The binder covered a broad surface of a methyltransferase from an Actinomycetes bacterium: a helix near the N-terminus with exposed hydrophobic side chains, the edge of the strand that follows it, a cluster of aromatic residues and a glycine-rich loop. None of the binders described here was made or assayed, and all structures and effects on binding are predictions.

The target sequence was: MTAYGPGAERIRDAFPAAVMGVVEDGWENRWREFHKGVATGRFWIGPPWESASDELLAIVIDPGQAFGTGSHPTTRLCLELLDGVERGSLLDVGCGSGVLSIAAVKIGFGPASAFDFAQASVDAAIENAERNGVELHAWLGDALLDELPAADVAVANVTLPTVEAVLPRLTVDRIITSGYLVTEQPVAPGYRHEGRRELEGWAADLFVKATH

The starting minibinder, 67 residues long, was: GEAEVRRLTERLRRRLAVILKDVPYAPQILDSLVFLPATPDGRLVVIAPEPDAPYPTIFEIPFEDVR

Backbone model:
């Protein structure tokens, strides 16, 4: 019996007239034909089979078996906020393919640490970091259960409940959060809100640790 | 036409964000969506991979359900 993930179950419930199935063996090769590079700010983000822009800072992401191509509005918003933040060490919470970590290193953050609870994400982040010539310390971990290393800056492009749950567990000077809609607002006790960016109905926020 | 498919695709992305908001790793799922060409009979075709699922799920969703 084929088990669907919780996301697929929610989609099925919302669209009962949809035809639903699974994509088996070789699916990653088939769907890669539709991945395109994208320009956002001073970055170009795209797969290795696309030609990078000569005028932009290239972030080459092969999604492989992991998720996160870098084209989503929340990723773009996080990149814009990262580019405006004073550089330092970085912690990437729920890193996916590593796109935010890799971009951050290329614009001067470091050392960079990244984790995800999905092994396929961690493997992709490591491979993509090597492909881009950046040093990234990536591991399998759970933001809600594991001890979290300290950093100067964190980025968390995850769900709103996860953002709110991880905020009190972090030891950081600044955090960029996203993964939620413009109608949603993180409750961030212990942080001062510094700004919000919005794109296509999505939001990202910058918080600074409150110091007396 | 092409403009309508693009508009419906963006609307579907926004609706999926709401539908999935409490699903673990929802932003990664949303970032990994792959849209294939729409069917001739008016269905959006989307592949939705999920962490730790052995295979991604493919959906064909009628245009009228997205409008």
């Amino acid at each position: 019996m084929t088990a669907y993930g919780p996301g697929a179950e929610r989609i099925r419930d919302a669209f009962p007239a949809a035809v639903m199935g699974v994509v088996e063996d070789g699916w990653e090769n088939r769907w890669r034909e539709f991945h395109k590079g994208v320009a956002t700010g001073r970055f170009w983000i795209g797969p290795p089979w696309e030609s990078a822009s000569d005028e932009l800072l290239a972030i080459v992401i092969d999604p492989g078996q992991a998720f996160g191509t870098g084209s989503h509005p929340t990723t773009r918003l996080c990149l814009e906020l990262l580019d405006g933040v004073e550089r330092g060490s970085l912690l990437d919470v729920g890193c996916g393919s590593g796109v935010l970590s890799i971009a951050a290193v290329k614009i001067g953050f470091g050392p960079a640490s990244a984790f995800d609870f999905a092994q396929a994400s961690v493997d992709a982040a490591i491979e993509n970091a090597e492909r881009n010539g950046v040093e990234l310390h990536a591991w399998l971990g759970d933001a809600l259960l594991d001890e979290l290393p300290a950093a100067d800056v964190a980025v968390a492009n995850v769900t709103l409940p996860t953002v709110e749950a991880v905020l009190p567990r972090l030891t950081v000077d600044r955090i960029i959060t996203s993964g939620y809609l413009v109608t949603e607002q993180p409750v961030a006790p212990g942080y001062r809100h510094e700004g919000r960016r919005e794109l296509e109905g999505w939001a990202a926020d910058l918080f600074v640790k409150a110091t007396h | 036409g092409e403009a309508e498919v693009r508009r419906l695709t963006e609307r579907l992305r926004r609706r999926l964000a709401v539908i999935l908001k409490d699903v673990p790793y929802a932003p990664q799922i949303l970032d990994s969506l792959v849209f294939l060409p729409a069917t001739p009979d008016g269905r959006l075709v989307v592949i939705a991979p999920e962490p730790d699922a052995p295979y991604p799920t493919i959906f064909e969703i009628p245009f009228e359900d997205v409008r």

In the starting model, the binder's first helix lay against target R10, I11 and F15. Its second helix reached the glycine-rich loop, where binder D31 hydrogen bonded to the backbone, and its second strand paired with the target strand around V19 and G21. Each mutant was built on the running best, initially this design, and compared with it.

A48->L, in the binder's first strand, was predicted to be tolerated, with essentially no change in binding. The alanine had only grazed target I11, whereas the leucine reached G7, A8 and I11 on the target's N-terminal helix. Elsewhere, binder E50 gained a hydrogen bond to the backbone of target G5, and the backbone of binder D31 lost one to target T69. A larger aliphatic side chain suited this nonpolar patch, but the gains and losses may have cancelled. The mutation was not carried forward.

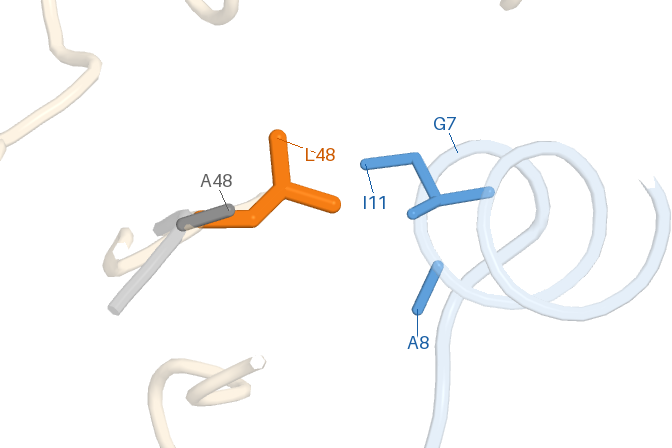
A48->L beside target G7, A8 and I11, with the old side chain gray, the new one orange and the target's residues blue. Throughout, dashed lines are the polar contacts of just the one model drawn; some don't hold up in repeat predictions, and the text doesn't count them.

Y25->N, in the loop between the binder's helices, scored level with the running best. The asparagine rested against target F117 as the tyrosine had, although the backbone hydrogen bond from binder D31 to target T69 was again lost. Since a small amide could stand in for the ring, aromatic packing here probably contributed little. The starting design stayed in place.

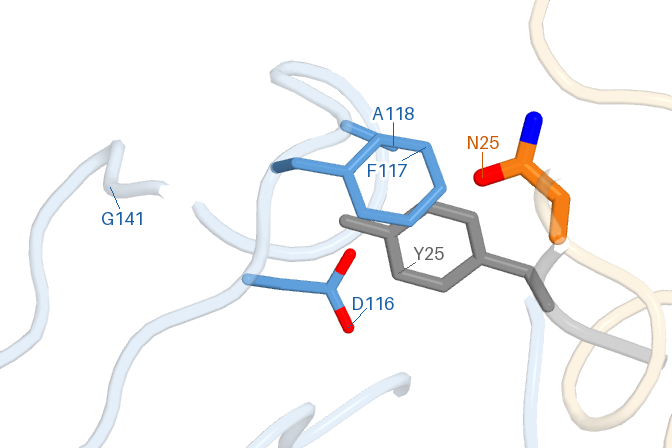
Y25->N with target D116, F117 and A118.

R15->S + T57->V + I61->L was predicted to weaken binding greatly. Binder R15, in the first helix, and I61, in the second strand, had both leaned on target F15, while T57 in that strand had sat among target Y4, A8 and M20. The mutant could not be placed reliably on the target, so its contacts were unknown. Disturbing the cover over F15 from both sides was one possible cause, but no single mutation could be blamed.

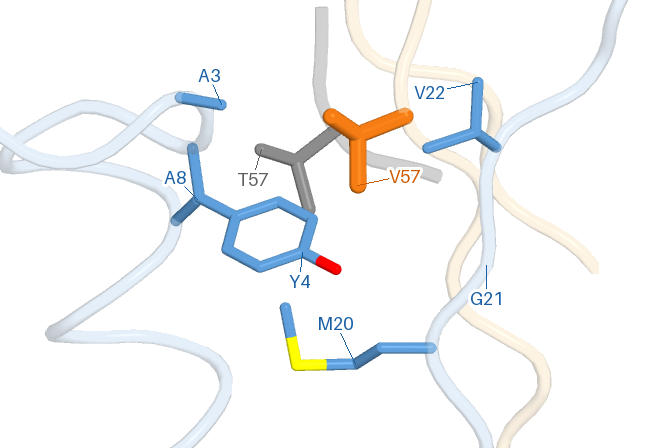
T57->V among target Y4, A8 and M20.

With Y25->W, predicted affinity fell. The tyrosine had lain against target F117, and the tryptophan mutant gave no trustworthy model of the complex. Given that asparagine had been tolerated, this loop position seemed to accept a smaller side chain more readily than a larger one. An aromatic neighbour on the target does not guarantee room for a bigger ring.

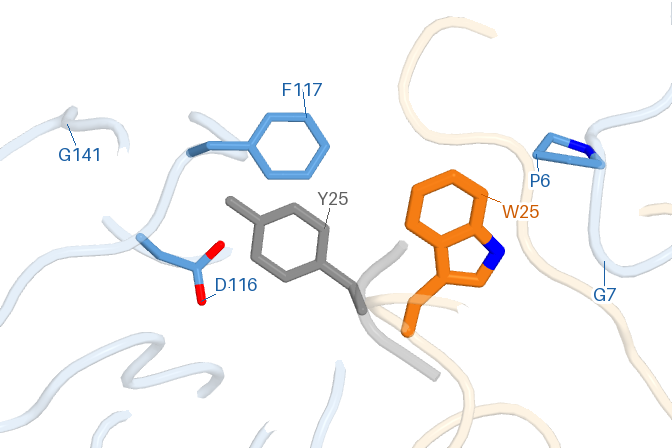
Y25->W laid onto the earlier design's pose, near target P6, G7 and F117.

I61->Y scored far below the running best. The isoleucine had packed against target F15, but with tyrosine the binding arrangement became uncertain. A compact, beta-branched side chain suits both a strand and a snug hydrophobic contact, and the long ring with its polar hydroxyl may not have fitted. The earlier mutant containing leucine here had also fared badly, though its other mutations clouded the comparison.

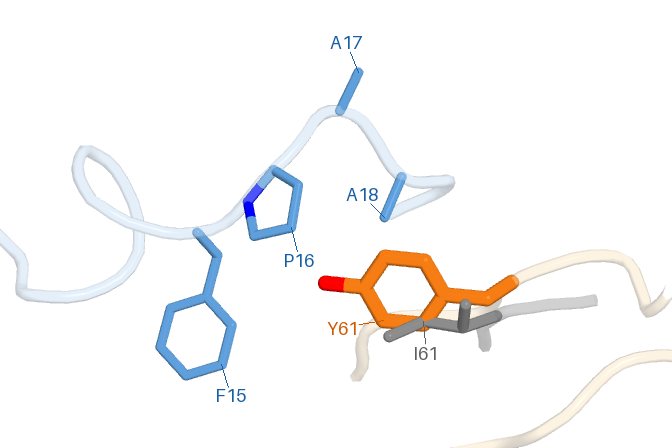
I61->Y next to target F15, P16 and A17.

V23->Q, in the loop after the binder's first helix, was predicted to bind worse. The valine had nestled against target P6, G7 and R10, and no dependable placement emerged for the mutant. Proline, glycine and the aliphatic stem of an arginine offer a shallow, mostly nonpolar surface, which probably favored a short hydrophobic side chain over a flexible polar one.

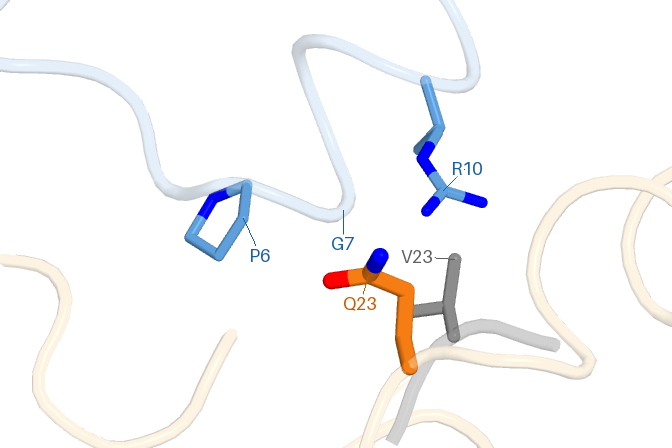
V23->Q facing target P6, G7 and R10.

P27->I, in the binder's second helix, was predicted to strengthen binding. The proline had touched target V158 and G179, and the isoleucine kept only G179, so its own contacts did not explain the gain. Its neighbours shifted, however: binder P24 met target F117, Y25 met target P6, and Q28 met target G96. Binder I19 and D31 meanwhile lost backbone hydrogen bonds to target R10 and T69, respectively. Removing the rigid proline may have let the helix and preceding loop settle more favorably. This mutant became the running best.

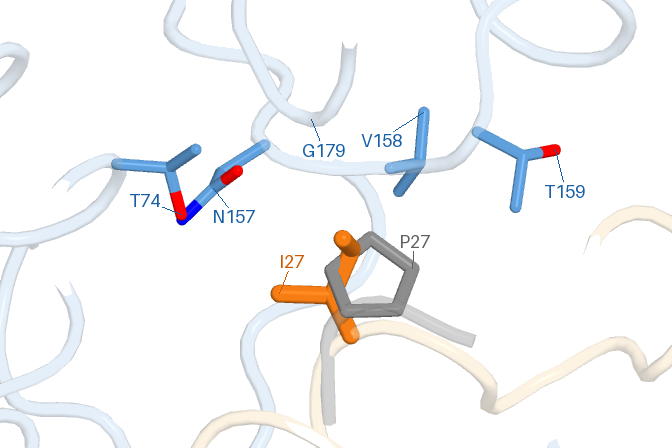
P27->I with target N157, V158 and G179.

Predicted affinity rose with S32->G + Y55->R. In the second helix, binder S32 had hydrogen bonded to the backbone of target A66, F67 and G68, whereas glycine only brushed the target. In the loop before the second strand, binder Y55 had lain on target V23 and E24, and arginine instead formed a salt bridge with target D25. Binder I19 also regained its hydrogen bond to target R10, and binder D22 reached target P161. Charge pairing on this acidic loop was a plausible source of the gain, although the mutations were not separated. Both joined I27 in the running best.

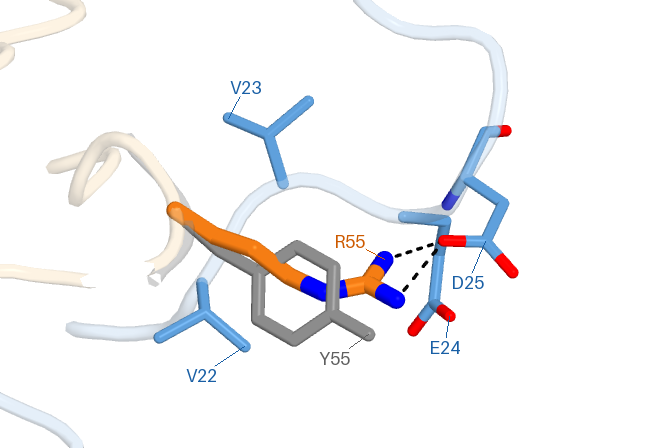
Y55->R beside target V23, E24 and D25.

Q28->A + I58->R was predicted to be severely damaging. Binder Q28, in the second helix, had been hydrogen bonded to target S121. Binder I58, in the second strand, had paired through its backbone with target G21 and packed against G21 and V23. Alanine could not make the side-chain hydrogen bond, and arginine put a charge in place of a hydrophobic contact. Without a credible model of the mutant complex, it was unclear which change mattered.

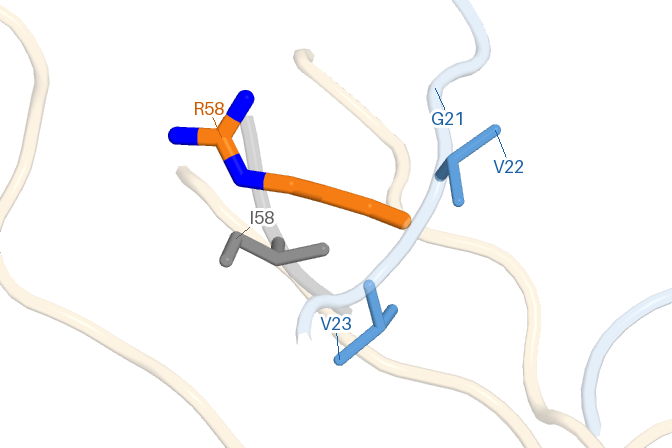
I58->R alongside target G21, V22 and V23.

P51->R, in the loop between the binder's strands, scored below the running best. The proline had made only glancing contact with target F67 and A118, while the arginine packed against target A120 and hydrogen bonded to S121. These added contacts did not account for the decline. The proline may have held the loop in a useful shape, or ordering a long side chain may have cost more than the new interactions returned.

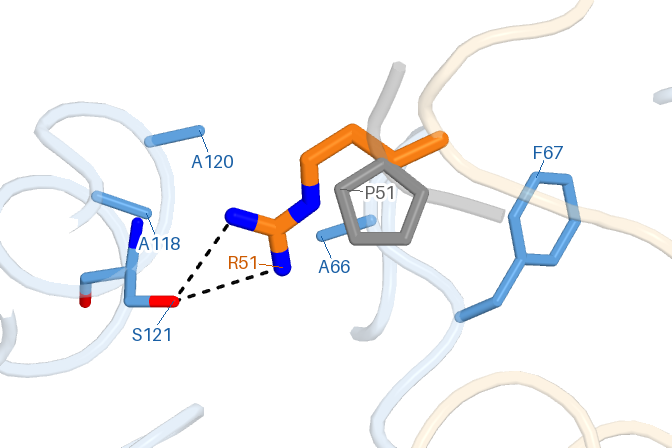
P51->R with target F67, A118, A120 and S121.

R55->W was predicted to weaken binding. The tryptophan lay on target V23 and E24, much as the original tyrosine had, and the salt bridge to target D25 disappeared, along with the contact between binder D22 and target P161. Because binder G32 remained, this comparison isolated position 55 and suggested that a positive charge was worth more there than a broad aromatic face.

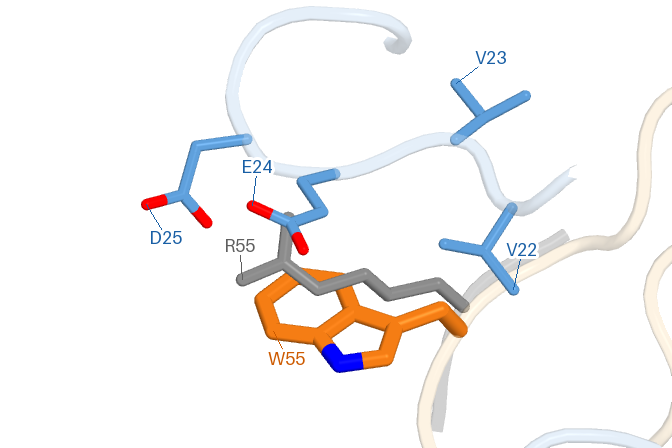
R55->W near target V23, E24 and D25.

L12->M + R43->K + R55->Q sent predicted affinity sharply down. The methionine kept the first helix in contact with target F15, and the lysine in the first strand, like the arginine before it, hardly reached target V19. The glutamine gave up the salt bridge and only skimmed the target around D25. Binder Q28 also lost its hydrogen bond to target S121, and binder D22 parted from target P161. The missing charge pair probably contributed, but the conservative mutations could have added to the damage.

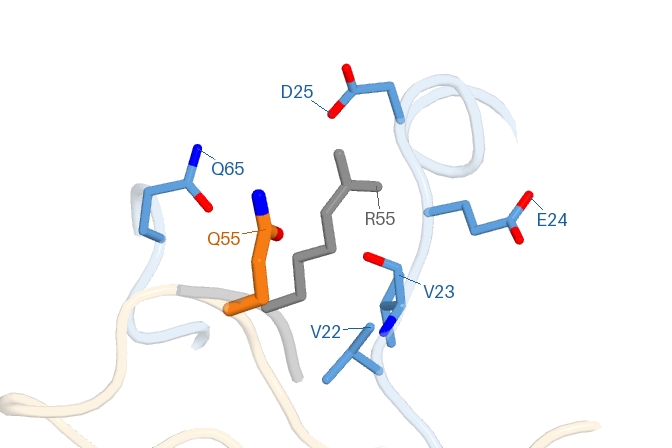
R55->Q with target V22, V23, D25 and Q65.

R55->E was predicted to bind far worse. Where arginine had paired with target D25, glutamate placed one negative charge near another. Binder P49 also lost contact with target F67, as did binder T57 with target M20. Removing the charge with tryptophan had been harmful and reversing it was more so, a pattern that pointed to electrostatics at this position. The running best kept its arginine.

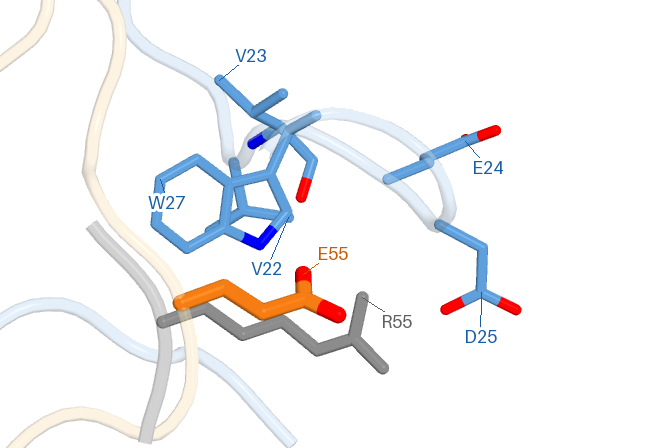
R55->E near target E24, D25 and W27.

Y25->G + A48->L + I58->R scored far above the running best and replaced it. The glycine gave up the tyrosine's contacts with target F117 and A118, and the leucine filled in against target A8 and I11. The arginine preserved the backbone pairing with target G21 but lacked the isoleucine's packing. Along the second helix, binder I27 gained contact with target N157, Q28 with target F67, and D31 with target G70, although hydrogen bonds from Q28 to target S121 and from D31 to target T69 were lost.

Earlier results would not have foretold this, since A48->L had been neutral alone and I58->R had belonged to a very poor pair. Perhaps a flexible glycine let the second helix seat more closely, or the leucine counted for more in the altered background, but no mutation could be credited alone. In hindsight, Q28->A became the likelier culprit in that pair, though probably not just through the S121 hydrogen bond, which this mutant also lacked.

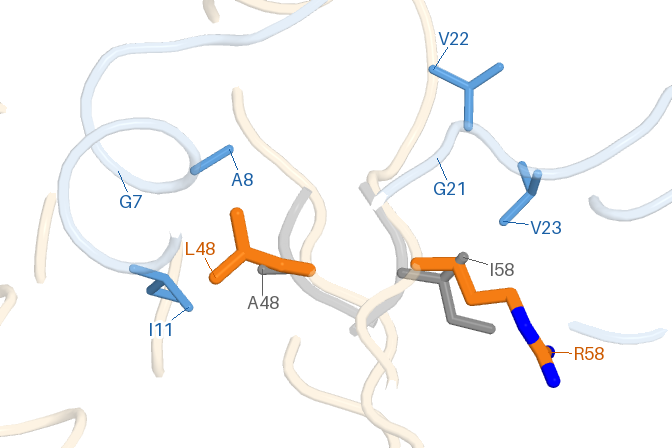
I58->R and A48->L with target G7, A8, I11, G21 and V23.

With K21->Q + G32->E + L36->F, predicted affinity fell steeply. Binder K21, in the first helix, had formed a salt bridge with target E184, which glutamine could not maintain. The glutamate pressed against target F67, which glycine had scarcely touched, and the phenylalanine, in the loop after the second helix, added target R30 to the leucine's contact with target F34. Binder D22 traded target P161 for a salt bridge with target R10, and binder L20 came away from target I11. Losing the lysine's charge pair or setting a carboxylate against a nonpolar ring could each have outweighed the new contacts, and the mutations were not kept.

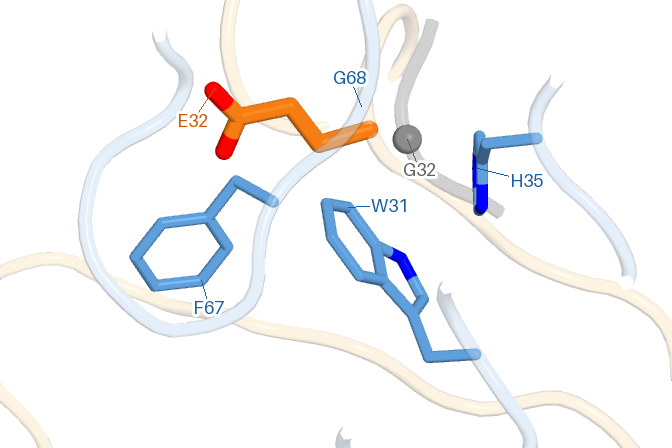
G32->E among target W31, H35, F67 and G68.

The best design overall carried Y25->G + P27->I + S32->G + A48->L + Y55->R + I58->R. It was predicted to bind far better than the starting design, and its interface was modelled with confidence.

Its sequence was: GEAEVRRLTERLRRRLAVILKDVPGAIQILDGLVFLPATPDGRLVVILPEPDAPRPTRFEIPFEDVR

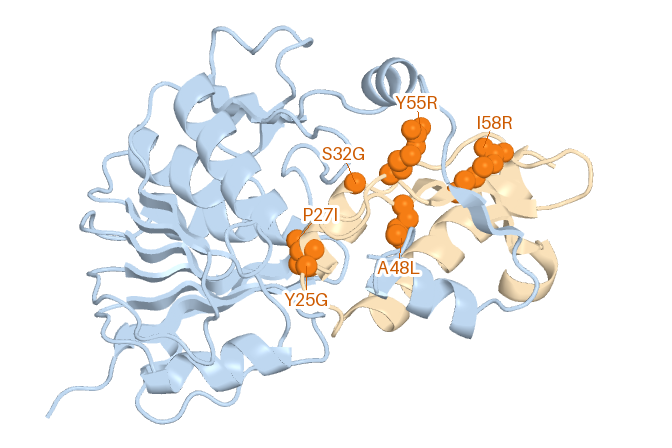
The whole final complex, with the target pale blue, the binder pale orange and the side chains that differ from the start as orange spheres.

Taken together, the predictions favored a binder that covered the target's N-terminal helix with hydrophobic side chains: binder L12, I19 and I61 around target F15, binder L16, L20, L48 and F59 around target I11, and a compact V23 against target P6, G7 and R10. Polar contacts framed this patch. Binder P56, R58 and E60 paired backbone to backbone with the target, while the carboxylates of binder D31 and E50 accepted hydrogen bonds from the target backbone, although neither was probed by mutation.

The predictions also favored positive charges opposite the target's acidic residues, most clearly binder R55 facing target D25 and, less certainly, binder K21 facing target E184. Isoleucine was preferred to proline at binder position 27, near target G179 and W202. Glycines at binder positions 25 and 32, leucine at 48, arginine at 58 and the retention of Q28 were supported only in combinations. The changes to avoid in the binder were tryptophan at 25, tyrosine at 61, glutamine at 23, arginine in place of P51, and any loss of the positive charge at 55, above all its reversal.